The target was a DUF302 domain-containing protein. Its binding site lay mainly along a helix and a neighbouring strand, with an acidic patch at one end and tyrosines near the middle.

Target sequence: MYSYEKDYDADVDEMYGKISRTLKSKGYIILSYVDMKQILETNFKESFAKYYILNVCKPIAAKEIMAQDERMGLFIPCKVTLSETKSGTHVSVLRVSVLAKDYLKEDSVAKKYEDELVSAIDSLTQ

The starting design was a 91-residue minibinder that met this site with its first two helices: SIPMQIRATQEELSGVMVMEEDAQQFLKNAKVMLKIAKAEKKKANGRDAEQYQQMIEENKALIEISKTNVASAKRLQVRLRARIAALKGMQ

This is the structural model for those sequences.
């Protein structure tokens, strides 16, 4: 399964703030985010639901992962998506360890930091 | 209920304020990196100059994305504050 997924009752903007604060407290950096609703509404005359793509990095994790195989630069920084649902927010985390195992035949370093990231997000309530 | 709607809107506003703060930091960082890349390109030759040119283009794009994100977050804050005020007037 290429993703970790969890639903929350909080709306997407609130969830961004919760995720940003929690990740920063654990040494992660949000390098950037893409506001897909804004991009799509700018390019088309249509309404779109809230959708953010976060590029999340922990520098020590990136250093260790790339030291193992620099091709991991294709799979990092880790993607976290926040999408609007009927009752709140759907959060998805890309499982870089699955890609590393399937295509580079080594996933142990990636899995260590992925499990940490997933645990941090999973610990959020509501 | 009106009190629950106010609280939910206040929580959304809090998240959007973090989004603006983060986007402002992305913008600041990209501007610094652009300045460095331009300065280093002037000193560089051949392949190194091409790599710095790539850095220039990447940071220009990041500046534009970050500006858009700041503007979007600011507009949403205005709307959310107006909604909070309207809800409080209904109490």
């Amino acid at each position: 399964m290429y993703s970790y997924e969890k639903d929350y009752d909080a709306d997407v903007d609130e969830m961004y703030g919760k995720i940003s604060r929690t990740l920063k407290s654990k040494g992660y950096i949000i390098l950037s985010y893409v506001d897909m609703k804004q991009i799509l509404e700018t390019n088309f005359k249509e309404s779109f639901a809230k959708y953010y793509i976060l590029n999340v990095c922990k520098p020590i994790a990136a250093k260790e992962i790339m030291a193992q195989d620099e091709r991991m630069g294709l799979f990092i920084p880790c993607k976290v998506t926040l999408s609007e649902t009927k009752s709140g927010t759907h959060v998805s985390v890309l499982r870089v360890s699955v890609l590393a195992k399937d295509y580079l035949k080594e996933d142990s370093v990636a899995k260590k930091y992925e499990d940490e990231l997933v645990s941090a997000i999973d610990s959020l309530t509501q | 209920s009106i009190p629950m709607q106010i609280r939910a809107t206040q929580e959304e506003l809090s998240g959007v304020m973090v989004m603006e703060e983060d986007a402002q930091q992305f913008l600041k960082n990209a501007k610094v990196m652009l300045k460095i890349a331009k300065a280093e390109k002037k000193k560089a030759n051949g392949r190194d100059a091409e790599q710095y040119q790539q850095m220039i283009e990447e940071n220009k794009a990041l500046i534009e994305i970050s500006k858009t994100n700041v503007a979007s977050a600011k507009r949403l804050q205005v709307r959310l504050r107006a909604r909070i005020a309207a809800l409080k007037g209904m109490q």

Every structure and binding outcome here came from prediction, and none was measured. Each mutant was compared with the reference, meaning the best design up to that point.

## Glu12→Met

Glu12, on the binder's first helix, formed a salt bridge with target Lys50 but also lay against target Asp11 and Asp13. Built from the starting design, the Glu12→Met mutant was predicted to be the stronger binder and became the reference. Methionine rested against Asp11, and relief from charge repulsion probably outweighed the lost salt bridge.

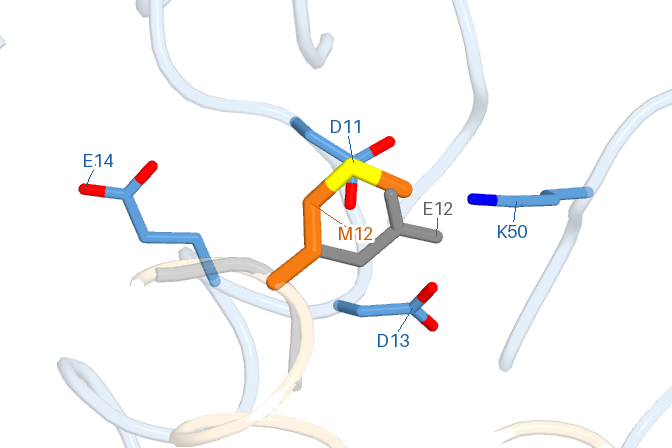
Glu12→Met, with the old side chain in gray, the new one in orange, and target Asp11, Asp13, Glu14 and Lys50 in blue. Only one of the repeated predictions is pictured each time, with dashes for its possible hydrogen bonds; the discussion ignores those that don't recur across predictions.

## Gly15→Phe

Binder Gly15, a turn further along, only grazed target Asp13, Glu14, Tyr16 and Gly17. In the prediction, Gly15→Phe looked like a large step backward. The mutant could not be placed reliably on the target, perhaps because the helices passed too close here to admit a ring.

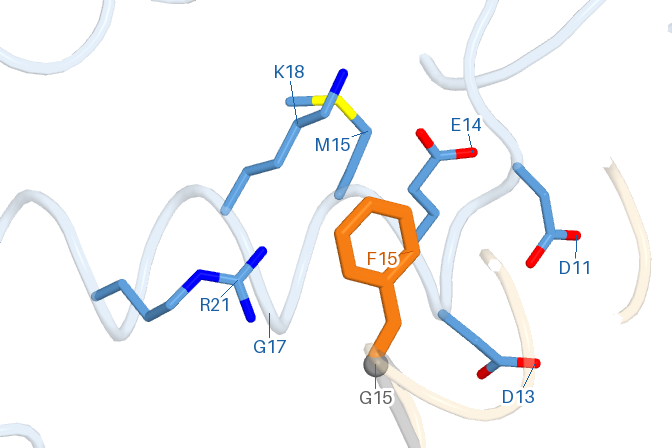
Gly15→Phe laid onto the reference pose, near target Asp13, Glu14, Gly17 and Lys18.

## Phe26→Tyr

Binder Phe26 lay across the target strand from Ile30 to Tyr33. Following Phe26→Tyr, the complex showed impaired predicted binding. No dependable arrangement emerged, though a hydroxyl on the tip of an already long side chain may have lacked room or a partner.

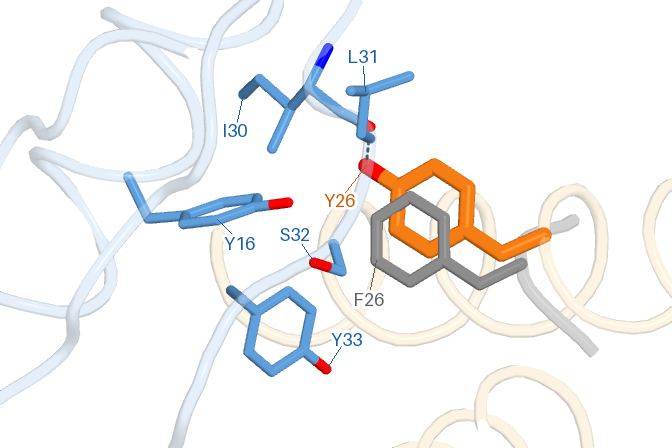
Phe26→Tyr beside target Tyr16 and Ile30 through Tyr33.

## Glu11→Gly

Glu11, on the binder's first helix, sat against another acid, target Glu14. The Glu11→Gly mutant was computed to bind more strongly and was carried forward. Glycine scarcely reached Glu14, so the gain probably came from removing a repulsive charge.

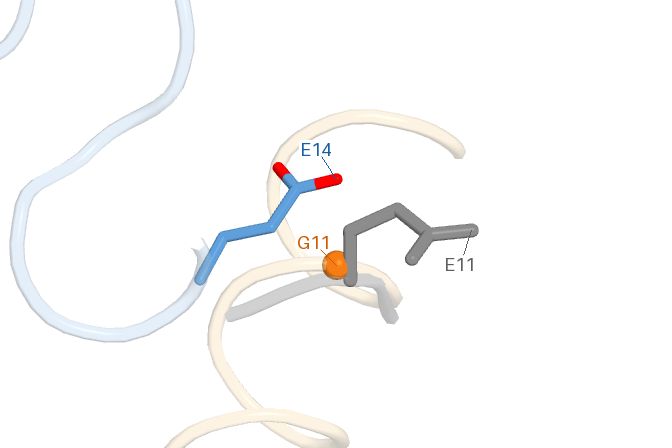
Glu11→Gly opposite target Glu14.

## Ile65→Met

Ile65, on the binder's second helix, had no consistent contact with the target. As modelled, Ile65→Met looked like an improvement, and it joined the reference. Methionine brushed target Ser32, Tyr33 and Val34. Its longer, flexible chain may have reached the strand more easily, although such light contact is a thin explanation.

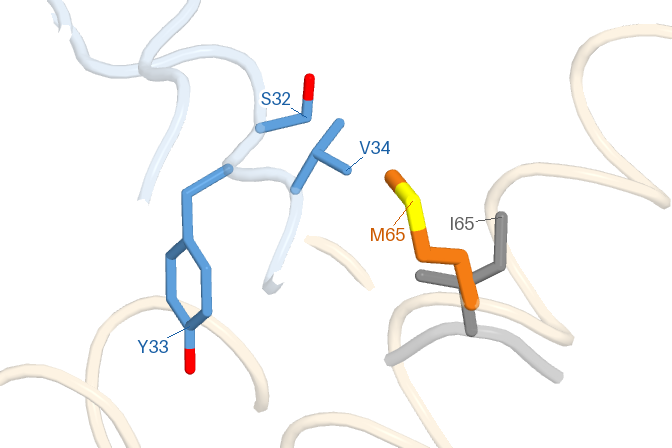
Ile65→Met beside target Ser32, Tyr33 and Val34.

## Met19→Trp

Binder Met19 nestled among target Tyr16, Tyr33 and Tyr52, and its backbone hydrogen-bonded to Tyr33. After Met19→Trp, predicted binding was severely impaired. The mutant found no convincing placement, which suggested that a rigid indole could not fit where methionine had bent between the rings.

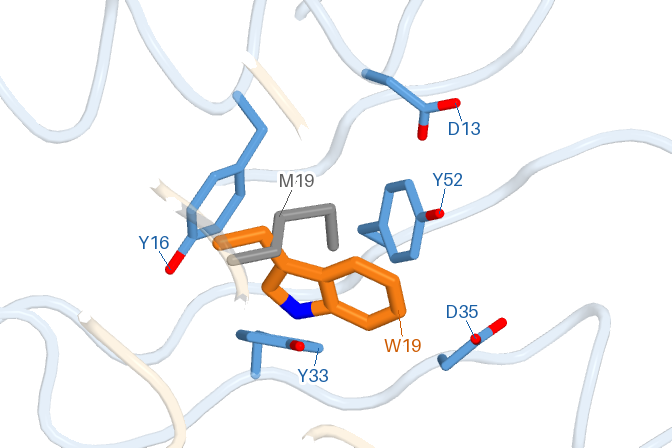
Met19→Trp laid onto the reference pose, among target Tyr16, Tyr33 and Tyr52.

## Arg75→Ala

Arg75, on the binder's second helix, made only glancing contact with target Gln38. The Arg75→Ala mutant was predicted to be neither appreciably stronger nor weaker, so the reference stood. Alanine made no lasting contact, and the arginine had apparently contributed little.

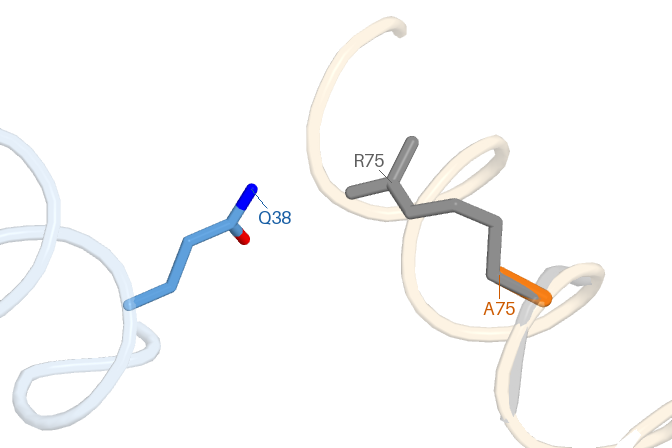
Arg75→Ala near target Gln38.

## Gly15→His

Gly15→His again replaced the binder glycine that skimmed the target helix between Asp13 and Gly17. Frankly, the prediction looked like a major setback. There was no trustworthy bound structure. With polar and nonpolar rings faring alike, size was the likelier problem.

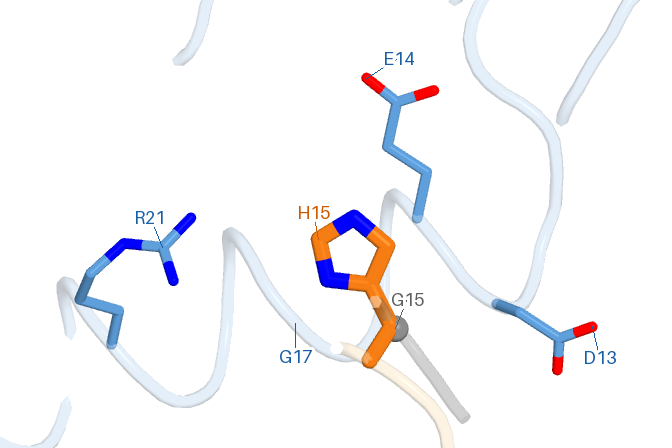
Gly15→His facing target Asp13, Glu14, Gly17 and Arg21.

## Val16→His

Binder Val16 leaned on target Asp13. Following Val16→His, computed binding was essentially unchanged, and valine stayed. Histidine kept the contact and added a hydrogen bond to Asp13. Binder Met19 also gained contact with Asp13, while binder Ala23 lost its contact with target Tyr33, so the changes may have cancelled.

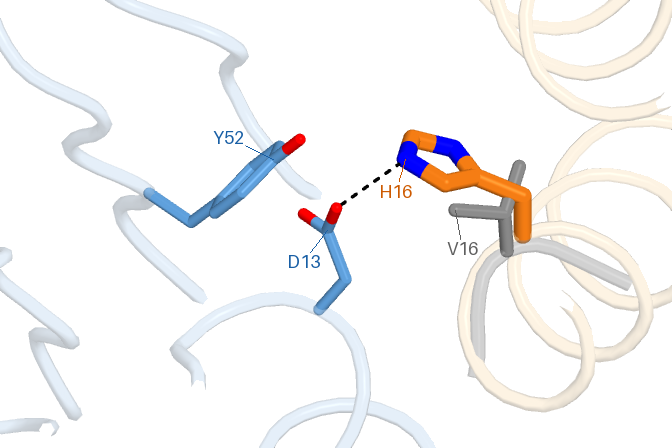
Val16→His with target Asp13 and Tyr52.

## Phe26→Thr

Phe26→Thr removed the binder ring that covered target Ile30, Leu31, Ser32 and Tyr33. This mutant was the stronger binder in the prediction and became the reference. Threonine hydrogen-bonded to the Leu31 backbone and touched Ser32, while binder Asp22 gained contact with Ile30. An exposed strand backbone offers polar partners, which a short hydroxyl side chain could presumably satisfy better than either aromatic residue.

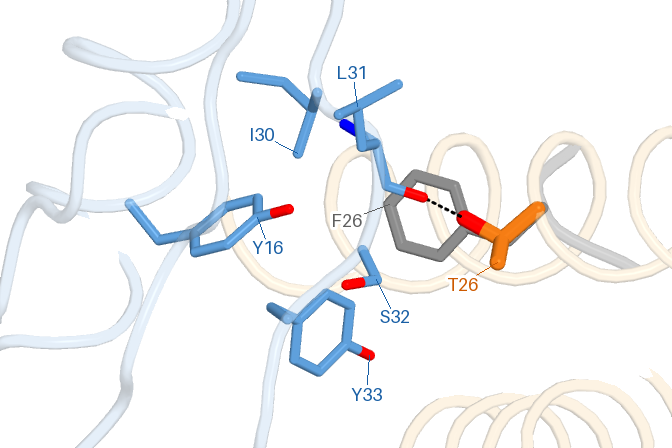
Phe26→Thr along target Ile30, Leu31, Ser32 and Tyr33.

## Glu21→Arg

Glu21, on the binder's first helix, formed a salt bridge with target Lys24. Glu21→Arg looked like a steep loss in predicted binding. The complex could not be modelled with confidence, but the charge reversal probably turned an attraction into a repulsion.

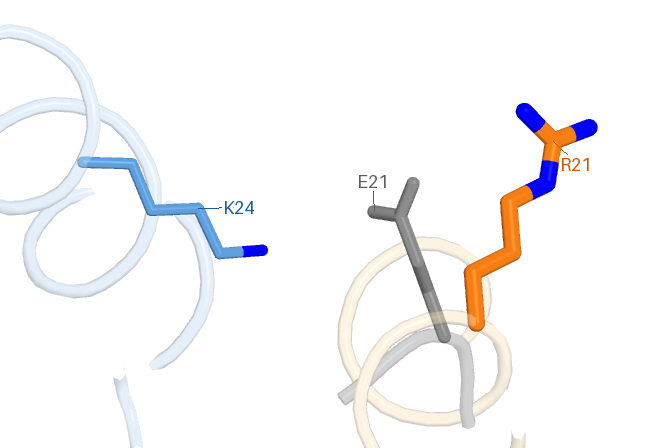
Glu21→Arg laid onto the reference pose, next to target Lys24.

## Asn69→Tyr

Asn69, on the binder's second helix, lay against target Tyr33 and hydrogen-bonded to its backbone. With Asn69→Tyr, modelled binding fell sharply. The binder's position became uncertain; tyrosine likely gave up the hydrogen bond and crowded the strand.

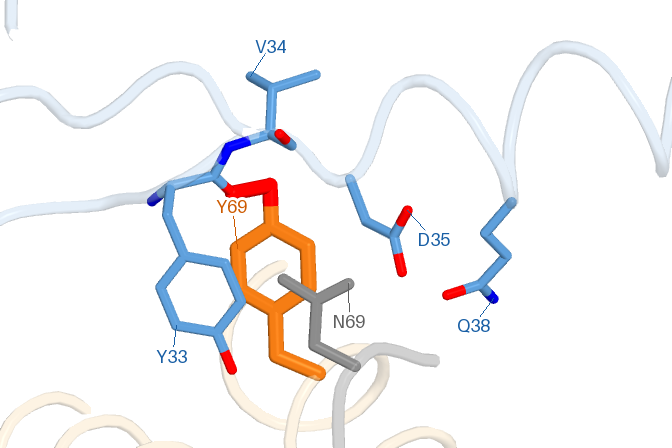
Asn69→Tyr beside target Tyr33, Val34, Asp35 and Gln38.

## Asp22→Ser

Binder Asp22 hydrogen-bonded to target Tyr16 and Ser20, paired with Lys24, and pressed against Tyr16 and Ile30. The Asp22→Ser mutant was expected to be a far weaker binder than the reference. It had no well-defined placement. Serine, shorter and uncharged, presumably could not sustain that network.

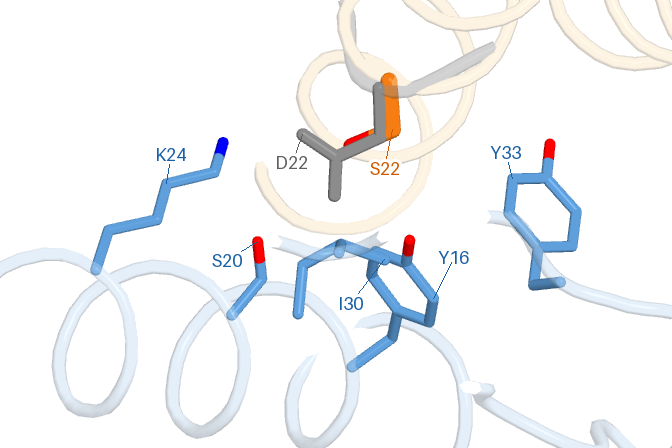
Asp22→Ser laid onto the reference pose, with target Tyr16, Ser20, Lys24 and Ile30.

## Met19→Ala

Met19→Ala cut back the binder side chain lodged among target Tyr16, Tyr33 and Tyr52. The computed result looked like a large step backward. Alanine held no stable contact and the binder shifted on the target, suggesting that methionine had anchored it.

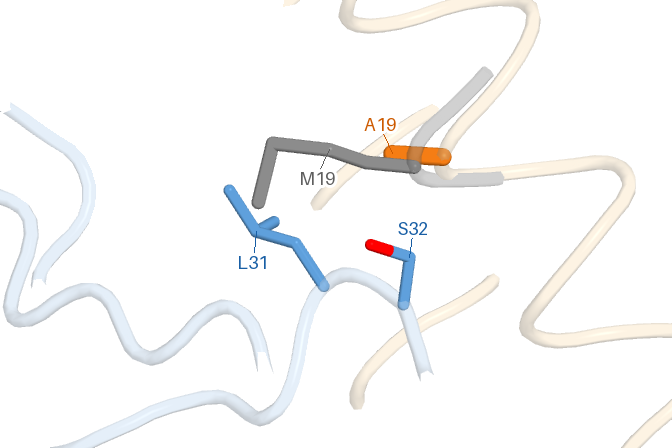
Met19→Ala near target Leu31 and Ser32, with the reference binder laid onto the new pose.

## Met19→Val

Met19→Val put a branched side chain at the same binder position, facing the three target tyrosines. After this substitution, the complex showed greatly impaired predicted binding. No reliable structure resulted. Taken with tryptophan and alanine, this implied that hydrophobicity was not enough without methionine's reach and flexibility.

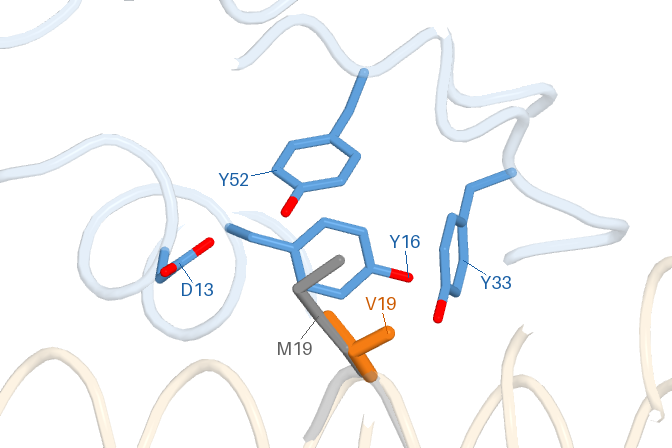
Met19→Val laid onto the reference pose, among target Tyr16, Tyr33 and Tyr52.

## Arg47→Glu

Arg47, on the binder's second helix, had no persistent partner on the target. The Arg47→Glu mutant was predicted to bind about as well as the reference and was not retained. Glutamate found no partner either, so the position was probably too remote for its charge to matter.

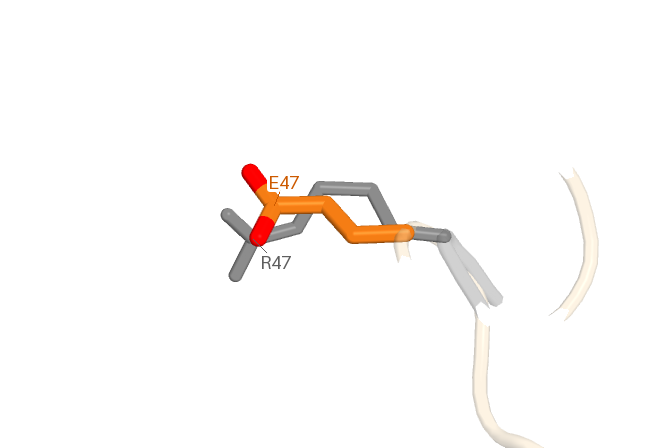
Arg47→Glu, with no target residue close enough to be drawn.

## Asn69→Gln

Asn69→Gln added a methylene to the binder side chain that hydrogen-bonded to the backbone of target Tyr33. In the model, this looked like a step backward. Glutamine preserved both the bond and the packing, but binder Ala23 lost contact with Tyr33. The extra length may have nudged the binder away from the strand.

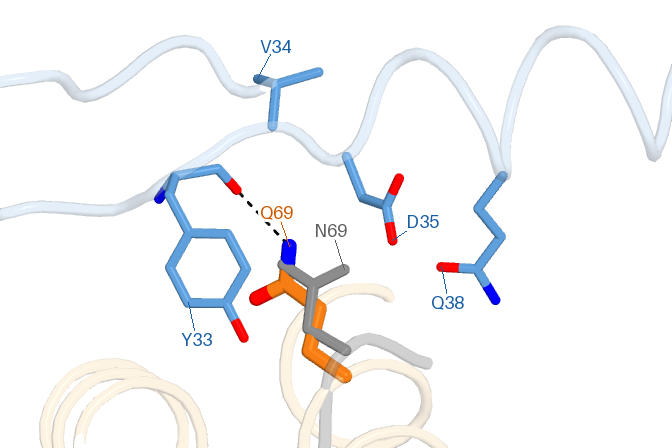
Asn69→Gln beside target Tyr33, Val34, Asp35 and Gln38.

## The resulting design

The best design carried Glu11→Gly + Glu12→Met + Phe26→Thr + Ile65→Met: SIPMQIRATQGMLSGVMVMEEDAQQTLKNAKVMLKIAKAEKKKANGRDAEQYQQMIEENKALIEMSKTNVASAKRLQVRLRARIAALKGMQ

It was predicted to bind far better than the start, with a confidently modelled interface. In that complex, binder Met65 rested on target Val34, and binder Ser72 hydrogen-bonded to target Gln38.

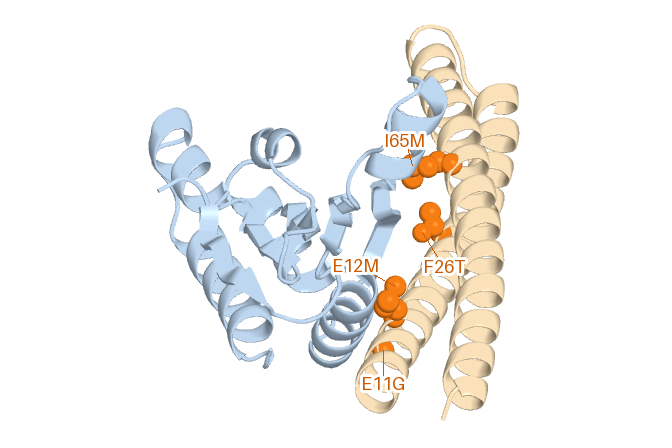
The whole final complex, with the target in pale blue, the binder in pale orange, and side chains that differ from the start as orange spheres.

## What the target wants

On the binder's first helix, the predictions favored a flexible methionine at position 19 among the target's tyrosines, an aspartate at 22 to engage target Tyr16, Ser20 and Lys24, and an acid at 21 beside that same lysine. Binder Val16, Val18 and Ala23 supplied the surrounding packing. Glycine was preferred at 15, where the helices approached closely, and uncharged residues at 11 and 12, opposite the acidic patch.

Along the target strand, they favored short polar side chains that bonded to its backbone, namely binder Thr26 and Asn69, with methionine at 65 reaching target Val34. The substitutions tried at binder positions 16, 47 and 75 made little difference.

The predictions argued against rings at binder positions 15, 26 and 69, extra length at 69, anything bulkier or shorter than methionine among the residues tried at 19, and serine at 22. They also disfavored like charges at both ends of the target helix, whether acids facing its acidic patch or arginine facing its Lys24.